# A minibinder against a helix and its flanking loops on a transglycosylase SLT domain

A surface rich in glycine, proline and small side chains poses a chemical problem. Its nonpolar patches lie among backbone groups that hydrogen-bond with water, and a binder has to pay for the water it displaces. The site considered here, a short helix and nearby loops, belongs to a transglycosylase SLT domain-containing protein from Candidatus Levybacteria.

Target sequence: MPALVQQADSTGYDEIYKQAGEKYGVPWQILYGLHLTETGQRDGVIYNGQGSGARGPMQFMPGTFIAYAADGDGDGVPNIDNAKDAIYTAANYLAKHGSLNNGLRSYGGNTPGVLSAARTKGFDQ

Starting design, a helical minibinder of 66 residues: SLSPEERRRRAKRRYAEEVRRYIERERRNLEAAIRAGDSSADTRRRIRGLVDASPALADLEEKPAQ

Here is the predicted structure of the unmutated complex.
């Protein structure tokens, strides 16, 4: 991502990653890495392919999102196309796989890219 | 106008309805794909997602909004 692109909410996303990571016991930098590598930290409706394929800021299959949907504020309605809900859901998803490596493998994205991005935020593994 | 609590209850009911419709449609689509011999990785992921989503719908329908 070019450093010169104005991203008015970049500090807002870091806080969301940290809150979700603390809630589910996963490194927040990994959530940053997933968001970056899946969609470039976008929000809203984002399609990957035809039909009911992966969609949204964190590129969940809809059934997987439903299964792991996280209620970030305790009163909200999960929305696959909402970055905060998707980030919380990704944190819950990763936490349920026994280890971070298993969760990233199951997620099926670009694990080396996720780890590389996470390390730019101080991830020490 | 509805109270904040009532708005939240209606939103949760709408979400449960959307999940139900998704599960019913996806089940039909995947049954057709399986009958046609589709064994692609995408179809397998969709099947897993459907199987995992079914208990979540049951939870949504067993916990009506207050």
């Amino acid at each position: 991502m070019p450093a010169l692109v104005q991203q008015a909410d970049s500090t807002g996303y870091d806080e969301i990653y940290k809150q979700a990571g603390e809630k589910y016991g996963v490194p927040w930098q990994i959530l940053y890495g997933l968001h970056l590598t899946e969609t470039g930290q976008r929000d809203g409706v984002i399609y990957n392919g035809q039909g009911s394929g992966a969609r949204g800021p964190m590129q969940f299959m809809p059934g997987t999102f439903i299964a792991y949907a996280a209620d970030g504020d305790g009163d909200g309605v999960p929305n696959i196309d909402n970055a905060k809900d998707a980030i919380y859901t990704a944190a819950n998803y990763l936490a349920k796989h026994g280890s971070l490596n298993n969760g990233l493998r199951s997620y099926g994205g670009n694990t080396p890219g996720v780890l590389s991005a996470a390390r730019t935020k101080g991830f020490d593994q | 106008s509805l109270s904040p609590e009532e708005r939240r209850r209606r939103a949760k009911r709408r979400y449960a309805e959307e999940v139900r419709r998704y599960i019913e449609r996806e089940r039909r689509n995947l049954e057709a794909a399986i009958r046609a011999g589709d064994s692609s990785a995408d179809t397998r992921r969709r099947i897993r997602g459907l199987v995992d989503a079914s208990p979540a719908l049951a939870d949504l329908e067993e916990k009506p909004a207050q």

Nothing here has been measured; the structures and the effects on binding are all computed predictions. Each step makes substitutions in the parent, meaning the best design up to that point.

## The target's helix and the loops on either side

Step 1 makes Tyr15Trp, Arg45Lys and Pro64Val. Compared with the starting design, this binder shows a large gain in predicted affinity. Binder Tyr15 rests on target Val77 and Pro78, whereas the larger tryptophan reaches Phe65, Ile66 and Ala69 while keeping Pro78. Binder Lys45 picks up target Ser52, and binder position 64 makes no lasting contact either way.

Elsewhere, binder Asp42 meets target Gly51, binder Asp52 hydrogen-bonds to target Thr64, and binder Ala56 leaves target Ile66. The indole's wider nonpolar coverage plausibly helps, although this step does not isolate it. All three substitutions are carried forward.

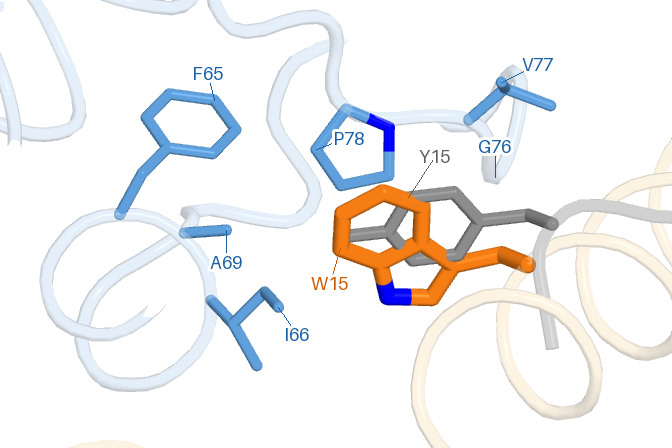
Tyr15Trp beside target Phe65, Ile66, Ala69, Val77 and Pro78, with the old side chain in gray, the new one in orange and target residues in blue. Dashes in these pictures mark polar contacts in a single prediction; some don't hold up in repeat predictions, and the text doesn't count them.

Step 2 pairs Ala11Phe with Asp42Gln, which is predicted to weaken binding greatly. Binder Phe11 settles against target Val77, which alanine only grazes. At binder position 42, the longer glutamine keeps target Ser52 but moves its hydrogen bond from the backbone of Gly51 to that of Gly51's neighbor Gln50. Either the added bulk or the shifted bond could be responsible, and the parent stays.

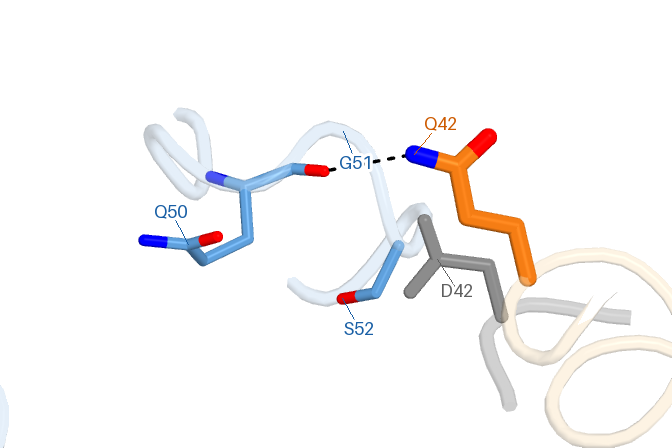
Asp42Gln beside target Gln50, Gly51 and Ser52.

Step 3 tries Lys12Met, Arg46Lys and Ala53Phe: a severe predicted impairment. The variant cannot be placed reliably on the target and is dropped. In the parent, binder Lys12 and Arg46 make only glancing contacts, while Ala53 fits against target Gly63 and Ile66. A phenyl ring may be too large for that close approach between helices.

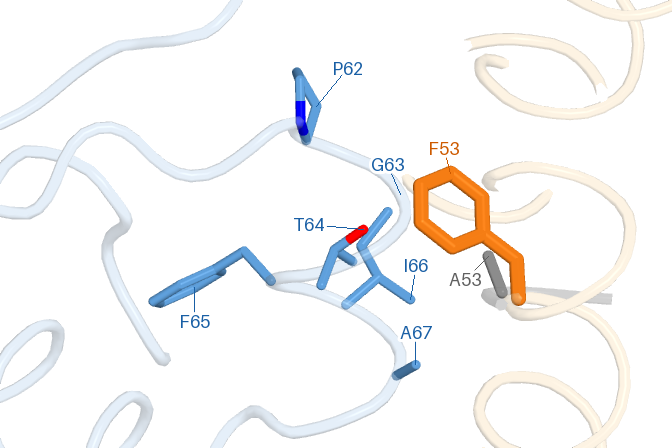
Ala53Phe, overlaid on the parent's pose, with target residues Pro62 through Ala67.

After Arg8Tyr and Lys12Leu in step 4, the binder is expected to bind much more loosely. Binder Arg8 lies against target Gly74 and Asp75, but tyrosine only brushes Gly74. Binder Leu12 loses lysine's faint contact with target Asp71, and the bond from binder Asp52 to target Thr64 also disappears. The loss may reflect a shift across the interface as well as the removal of two positive charges near aspartates. Neither substitution is kept.

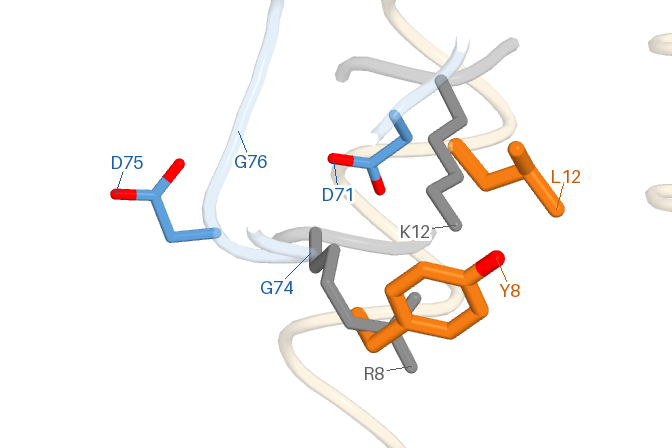
Arg8Tyr and Lys12Leu near target Asp71, Gly74, Asp75 and Gly76.

## Around target Gly63, Thr64 and the Gly51 loop

Applied to the parent in step 5, Tyr22Lys and Lys45Met strongly disfavor predicted binding. No dependable complex emerges, so the parent stands. Its Tyr22 covers target Pro62, Gly63 and Ile66 and hydrogen-bonds to the Gly63 backbone, while its Lys45 touches target Ser52. A flexible, charged lysine is probably a poor replacement for that ring, though the methionine may contribute too.

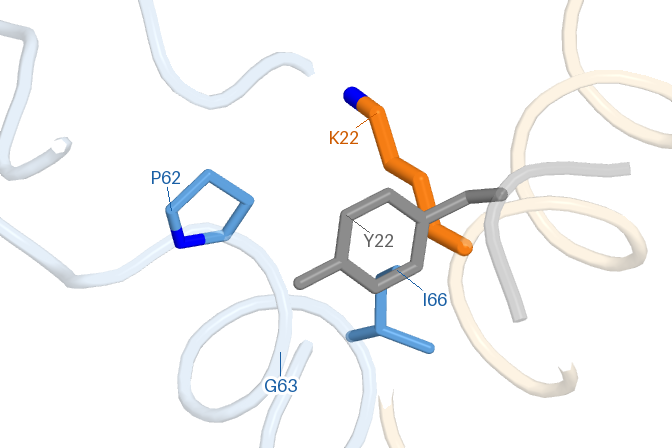
Tyr22Lys with target Pro62, Gly63 and Ile66.

Step 6 introduces Gly49Tyr and Asp52Tyr. Relative to the parent, this binder shows a large loss of predicted affinity. Its position on the target is uncertain, and it is set aside. In the parent, binder Gly49 just reaches target Gly63 and Thr64, and binder Asp52 hydrogen-bonds to Thr64. Two bulky rings here could crowd the target helix and disrupt that bond.

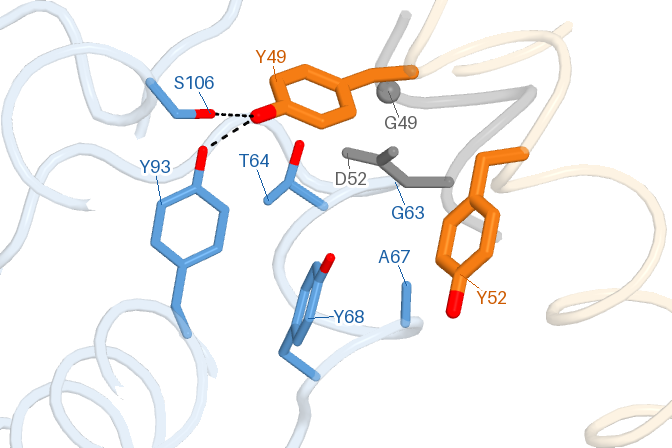
Gly49Tyr and Asp52Tyr with target Gly63, Thr64, Ala67, Tyr68, Tyr93 and Ser106.

In step 7, Arg8Glu and Asp42Asn leave predicted binding about unchanged. Binder Asn42, similar in size to aspartate, preserves the hydrogen bond to the target's Gly51 backbone and the contact with Ser52. Binder Glu8 only skims target Gly74 and Asp75. Unless the effects cancel, neither original charge seems essential, which argues against blaming step 4 on the charge of Arg8 alone. The parent is retained.

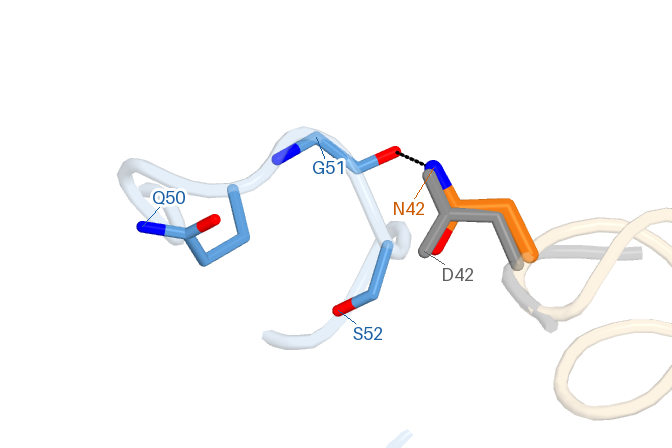
Asp42Asn beside target Gln50, Gly51 and Ser52.

Step 8 combines Arg8Lys, Trp15Phe and Asp52Ser: a major impairment in the prediction. Binder Lys8 has no stable partner, and Phe15 sits on target Val77 and Pro78 without reaching Phe65, Ile66 or Ala69. The binder's new serine loses the hydrogen bond to target Thor64. Several contacts thin out together, so the cost cannot be assigned to any one, and the variant is discarded.

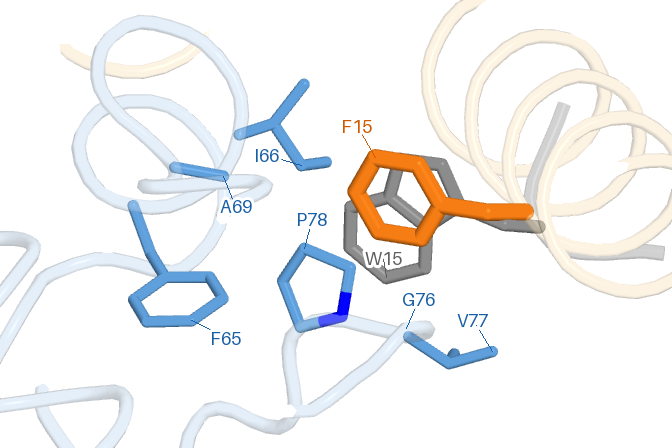
Trp15Phe with target Phe65, Ile66, Ala69, Val77 and Pro78.

After Val19Gly and Gly49Ser in step 9, the binder is predicted to bind tighter. Binder Ser49 contacts target Met61 and hydrogen-bonds to the Gly63 and Thr64 backbone and the Thr64 side chain. Binder Gly19 gives up most of valine's contact with target Ile66, binder Tyr22 lets go of target Gly63, and binder Asp42 stops packing against target Gly51. A small hydroxyl side chain satisfying the start of the target helix plausibly outweighs these losses. Both substitutions enter the parent.

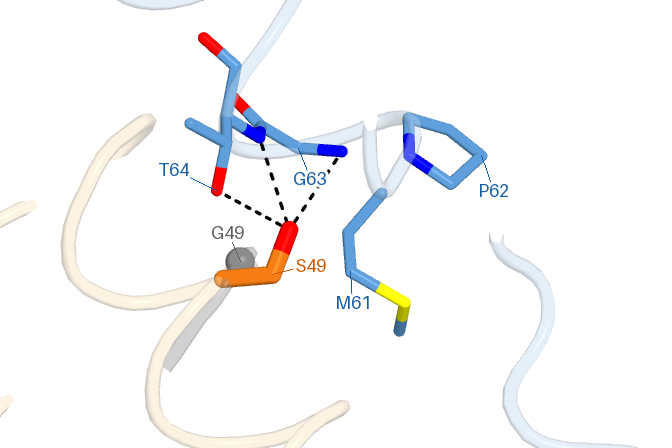
Gly49Ser with target Met61, Pro62, Gly63 and Thr64.

## The rim at target Gly76

Step 10 applies Lys12Glu and Ile23Val, a pair computed to be roughly binding-neutral. Binder Glu12 lies more fully against target Gly76 than lysine does, while neither residue at binder position 23 holds a contact. The tolerated charge reversal suggests that position 12 need not be positive. The parent does not change.

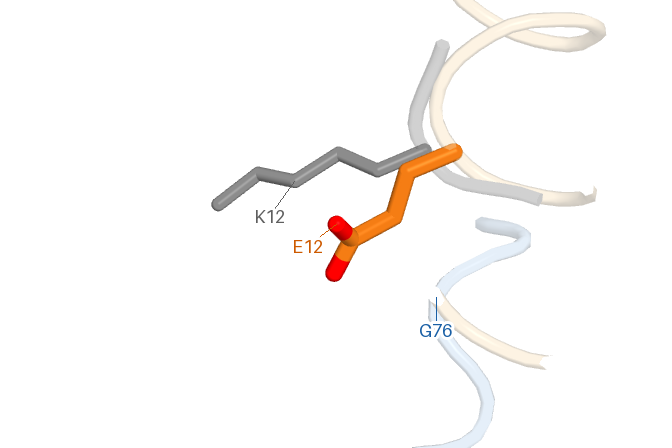
Lys12Glu beside target Gly76.

Step 11 makes Lys12Asn, Lys45Trp and Asp52Asn. Against the parent, this binder shows a steep drop in predicted affinity. It has no trustworthy bound arrangement and is not kept. The parent's Lys12 grazes target Gly76, its Lys45 lies on target Met61, and its Asp52 bonds to target Thor64. Bulk at position 45 or a weaker hydrogen-bond acceptor at 52 could account for the result.

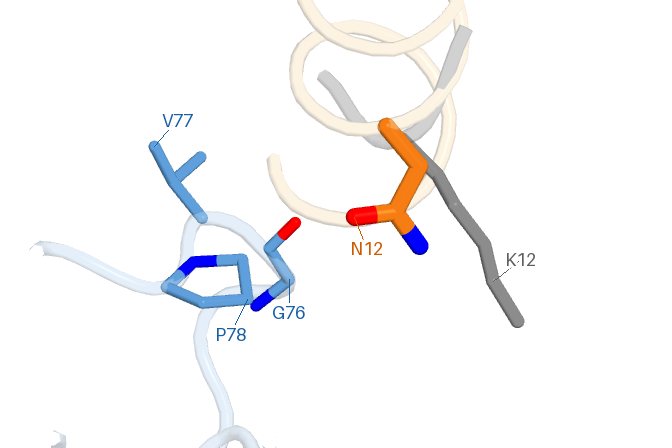
Lys12Asn, overlaid on the parent's pose, with target Gly76, Val77 and Pro78.

In step 12, Lys12Ser and Glu18Asn strengthen predicted binding. Binder Ser12 only brushes target Gly76 and Val77, binder position 18 has no lasting contact before or after, and binder Ala53 loses target Ile66. These contacts do not explain the gain. Both substitutions are carried forward.

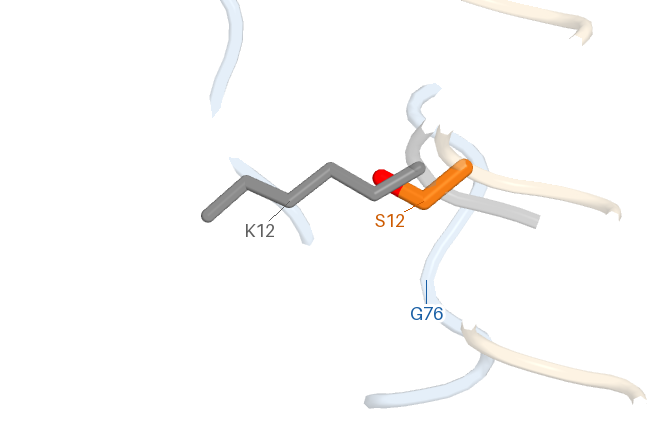
Lys12Ser beside target Gly76.

## The face from target Met61 to Pro78

Step 13 brings Ser12Tyr, Tyr22Lys and Asp52Glu: a large predicted impairment. Binder Glu52 keeps the bond to target Thr64, and binder Tyr12, Trp15 and Ile23 gain contacts with target Pro78, Phe65 and Ile66, respectively. Binder Lys22, however, abandons target Pro62 and Ile66. As in step 5, the missing ring is a reasonable suspect, and the added contacts do not rescue the variant. The parent stays.

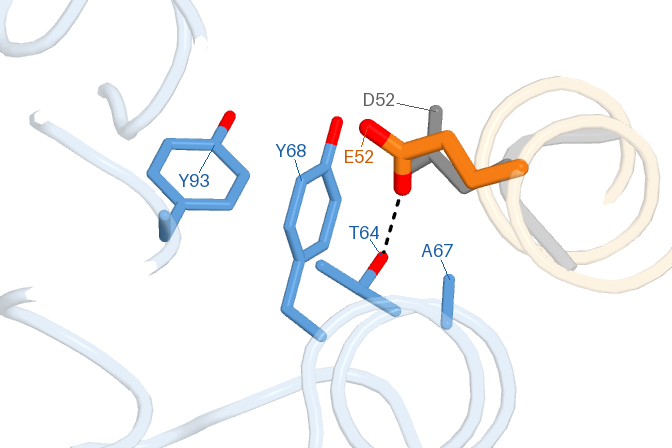
Asp52Glu with target Thr64, Ala67, Tyr68 and Tyr93.

After Trp15Val, Tyr22Val and Asp52His in step 14, the binder is expected to bind far more loosely. No convincing placement is found, and the variant is dropped. In the current parent, binder Trp15 lies on target Ala69, Val77 and Pro78 and hydrogen-bonds to the Pro78 backbone. Valine's side chain cannot make that bond and is probably too short to replace either aromatic ring, while histidine may disturb the link to target Thr64.

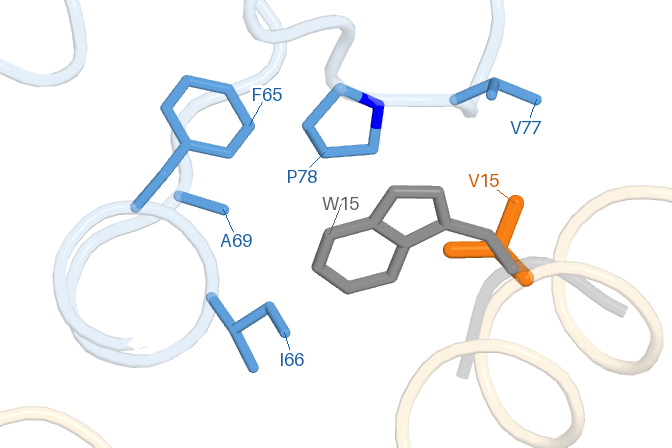
Trp15Val, overlaid on the parent's pose, with target Phe65, Ile66, Ala69, Val77 and Pro78.

Applied in step 15, Tyr22Met and Arg46Asn heavily disfavor modelled binding. The binding mode is left unresolved, and the parent remains. Its Tyr22 covers target Pro62 and Ile66, and its Arg46 leans on target Met61. Methionine is nonpolar but has no flat face to lay against proline, and asparagine has less reach than arginine. Either difference could matter.

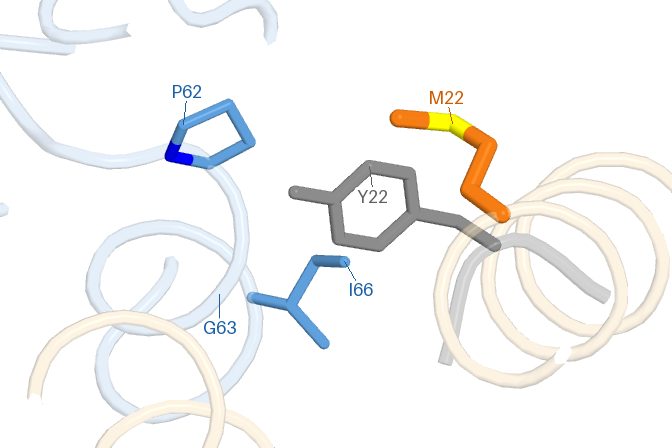
Tyr22Met, overlaid on the parent's pose, with target Pro62, Gly63 and Ile66.

Step 16 combines Ala11Phe and Lys45Glu. Compared with the parent, the binder shows a large loss of computed affinity. It cannot be positioned with confidence and is set aside. The parent's Ala11 only grazes target Val77, as its Lys45 does target Ser52 and Met61, so lost contacts explain little. Phe11 also features in step 2, which hints at limited room, but the charge reversal is another possible cause.

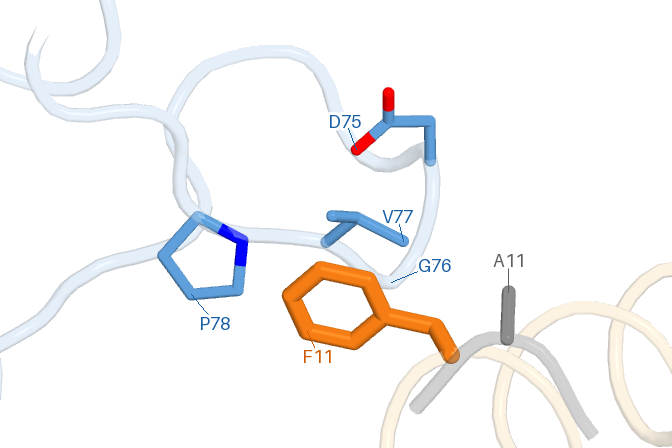
Ala11Phe, overlaid on the parent's pose, with target Asp75, Gly76, Val77 and Pro78.

In step 17, Trp15Phe, Ser49Tyr and Asp52Arg sharply weaken predicted binding. No reliable complex is obtained, and none is kept. Each replaced side chain makes hydrogen bonds in the parent: Trp15 to target Pro78, Ser49 to target Gly63 and Thr64, and Asp52 to target Thr64. Phenylalanine has no side-chain donor, and tyrosine and arginine may be too large to fit beside the target helix.

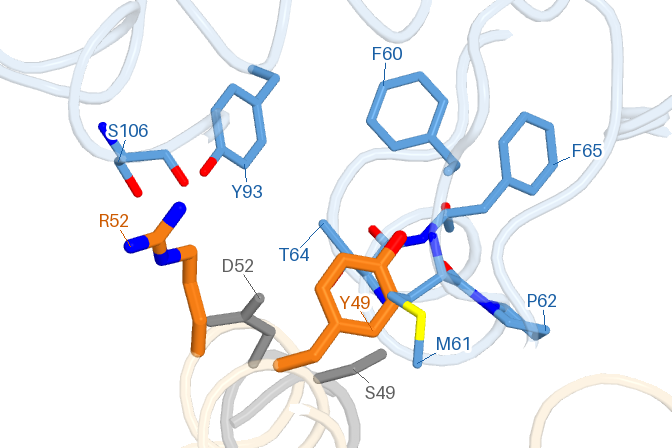
Ser49Tyr and Asp52Arg, overlaid on the parent's pose, with target Phe60, Met61, Pro62, Thr64, Phe65, Tyr93 and Ser106.

Step 18 tries Arg8Gln and Trp15Tyr: a predicted impairment. Binder Gln8 keeps arginine's contact with target Asp75. Binder Tyr15 holds target Val77 and Pro78 but loses Ala69 and the bond to the Pro78 backbone. Meanwhile, binder Ser12 gains a bond to the target's Gly76 backbone, and binder Ala53 regains target Ile66. Since position 8 keeps its partner, the missing indole is the likelier cause. The parent is retained.

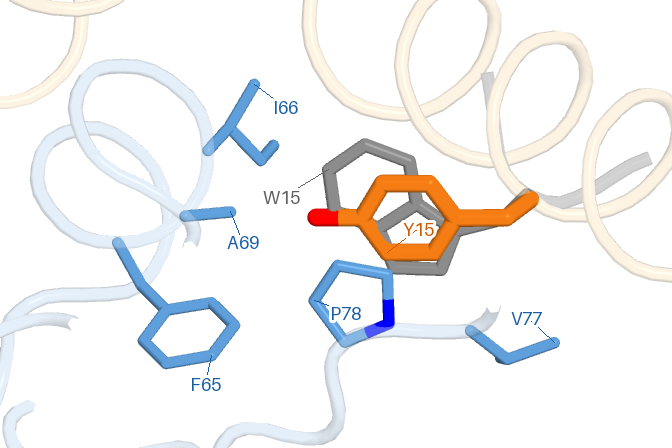
Trp15Tyr with target Phe65, Ile66, Ala69, Val77 and Pro78.

## The whole interface

The best design overall comes from step 12 and is predicted to bind far better than the start. It carries Lys12Ser, Tyr15Trp, Glu18Asn, Val19Gly, Arg45Lys, Gly49Ser and Pro64Val.

Final sequence: SLSPEERRRRASRRWAENGRRYIERERRNLEAAIRAGDSSADTRKRIRSLVDASPALADLEEKVAQ

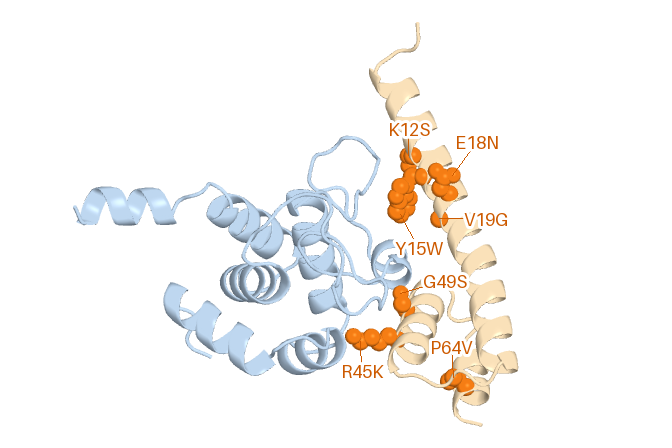
The final complex, with the target in pale blue, the binder in pale orange and side chains that differ from the start as orange spheres.

The predictions favor two aromatic anchors on the binder's first helix. Tryptophan at position 15 covers target Ala69, Val77 and Pro78 and bonds to the Pro78 backbone, and tyrosine at 22 covers target Pro62 and Ile66. On the second helix they favor compact side chains: serine at 49 bonding to target Gly63 and Thr64, aspartate at 52 bonding to target Thor64, and alanine at 53 against target Gly63. At the edges, binder Arg8, Asp42 and Arg46 meet target Asp75, Ser52 and Met61, respectively, and charge appears negotiable at binder positions 8, 12 and 42.

Because every step changes several residues, these preferences are inferences. On that basis, the predictions favor keeping both aromatic anchors and the hydrogen bonds around target Thor64, and avoiding smaller replacements at binder positions 15 and 22 or bulky rings at 11, 49, 52 and 53.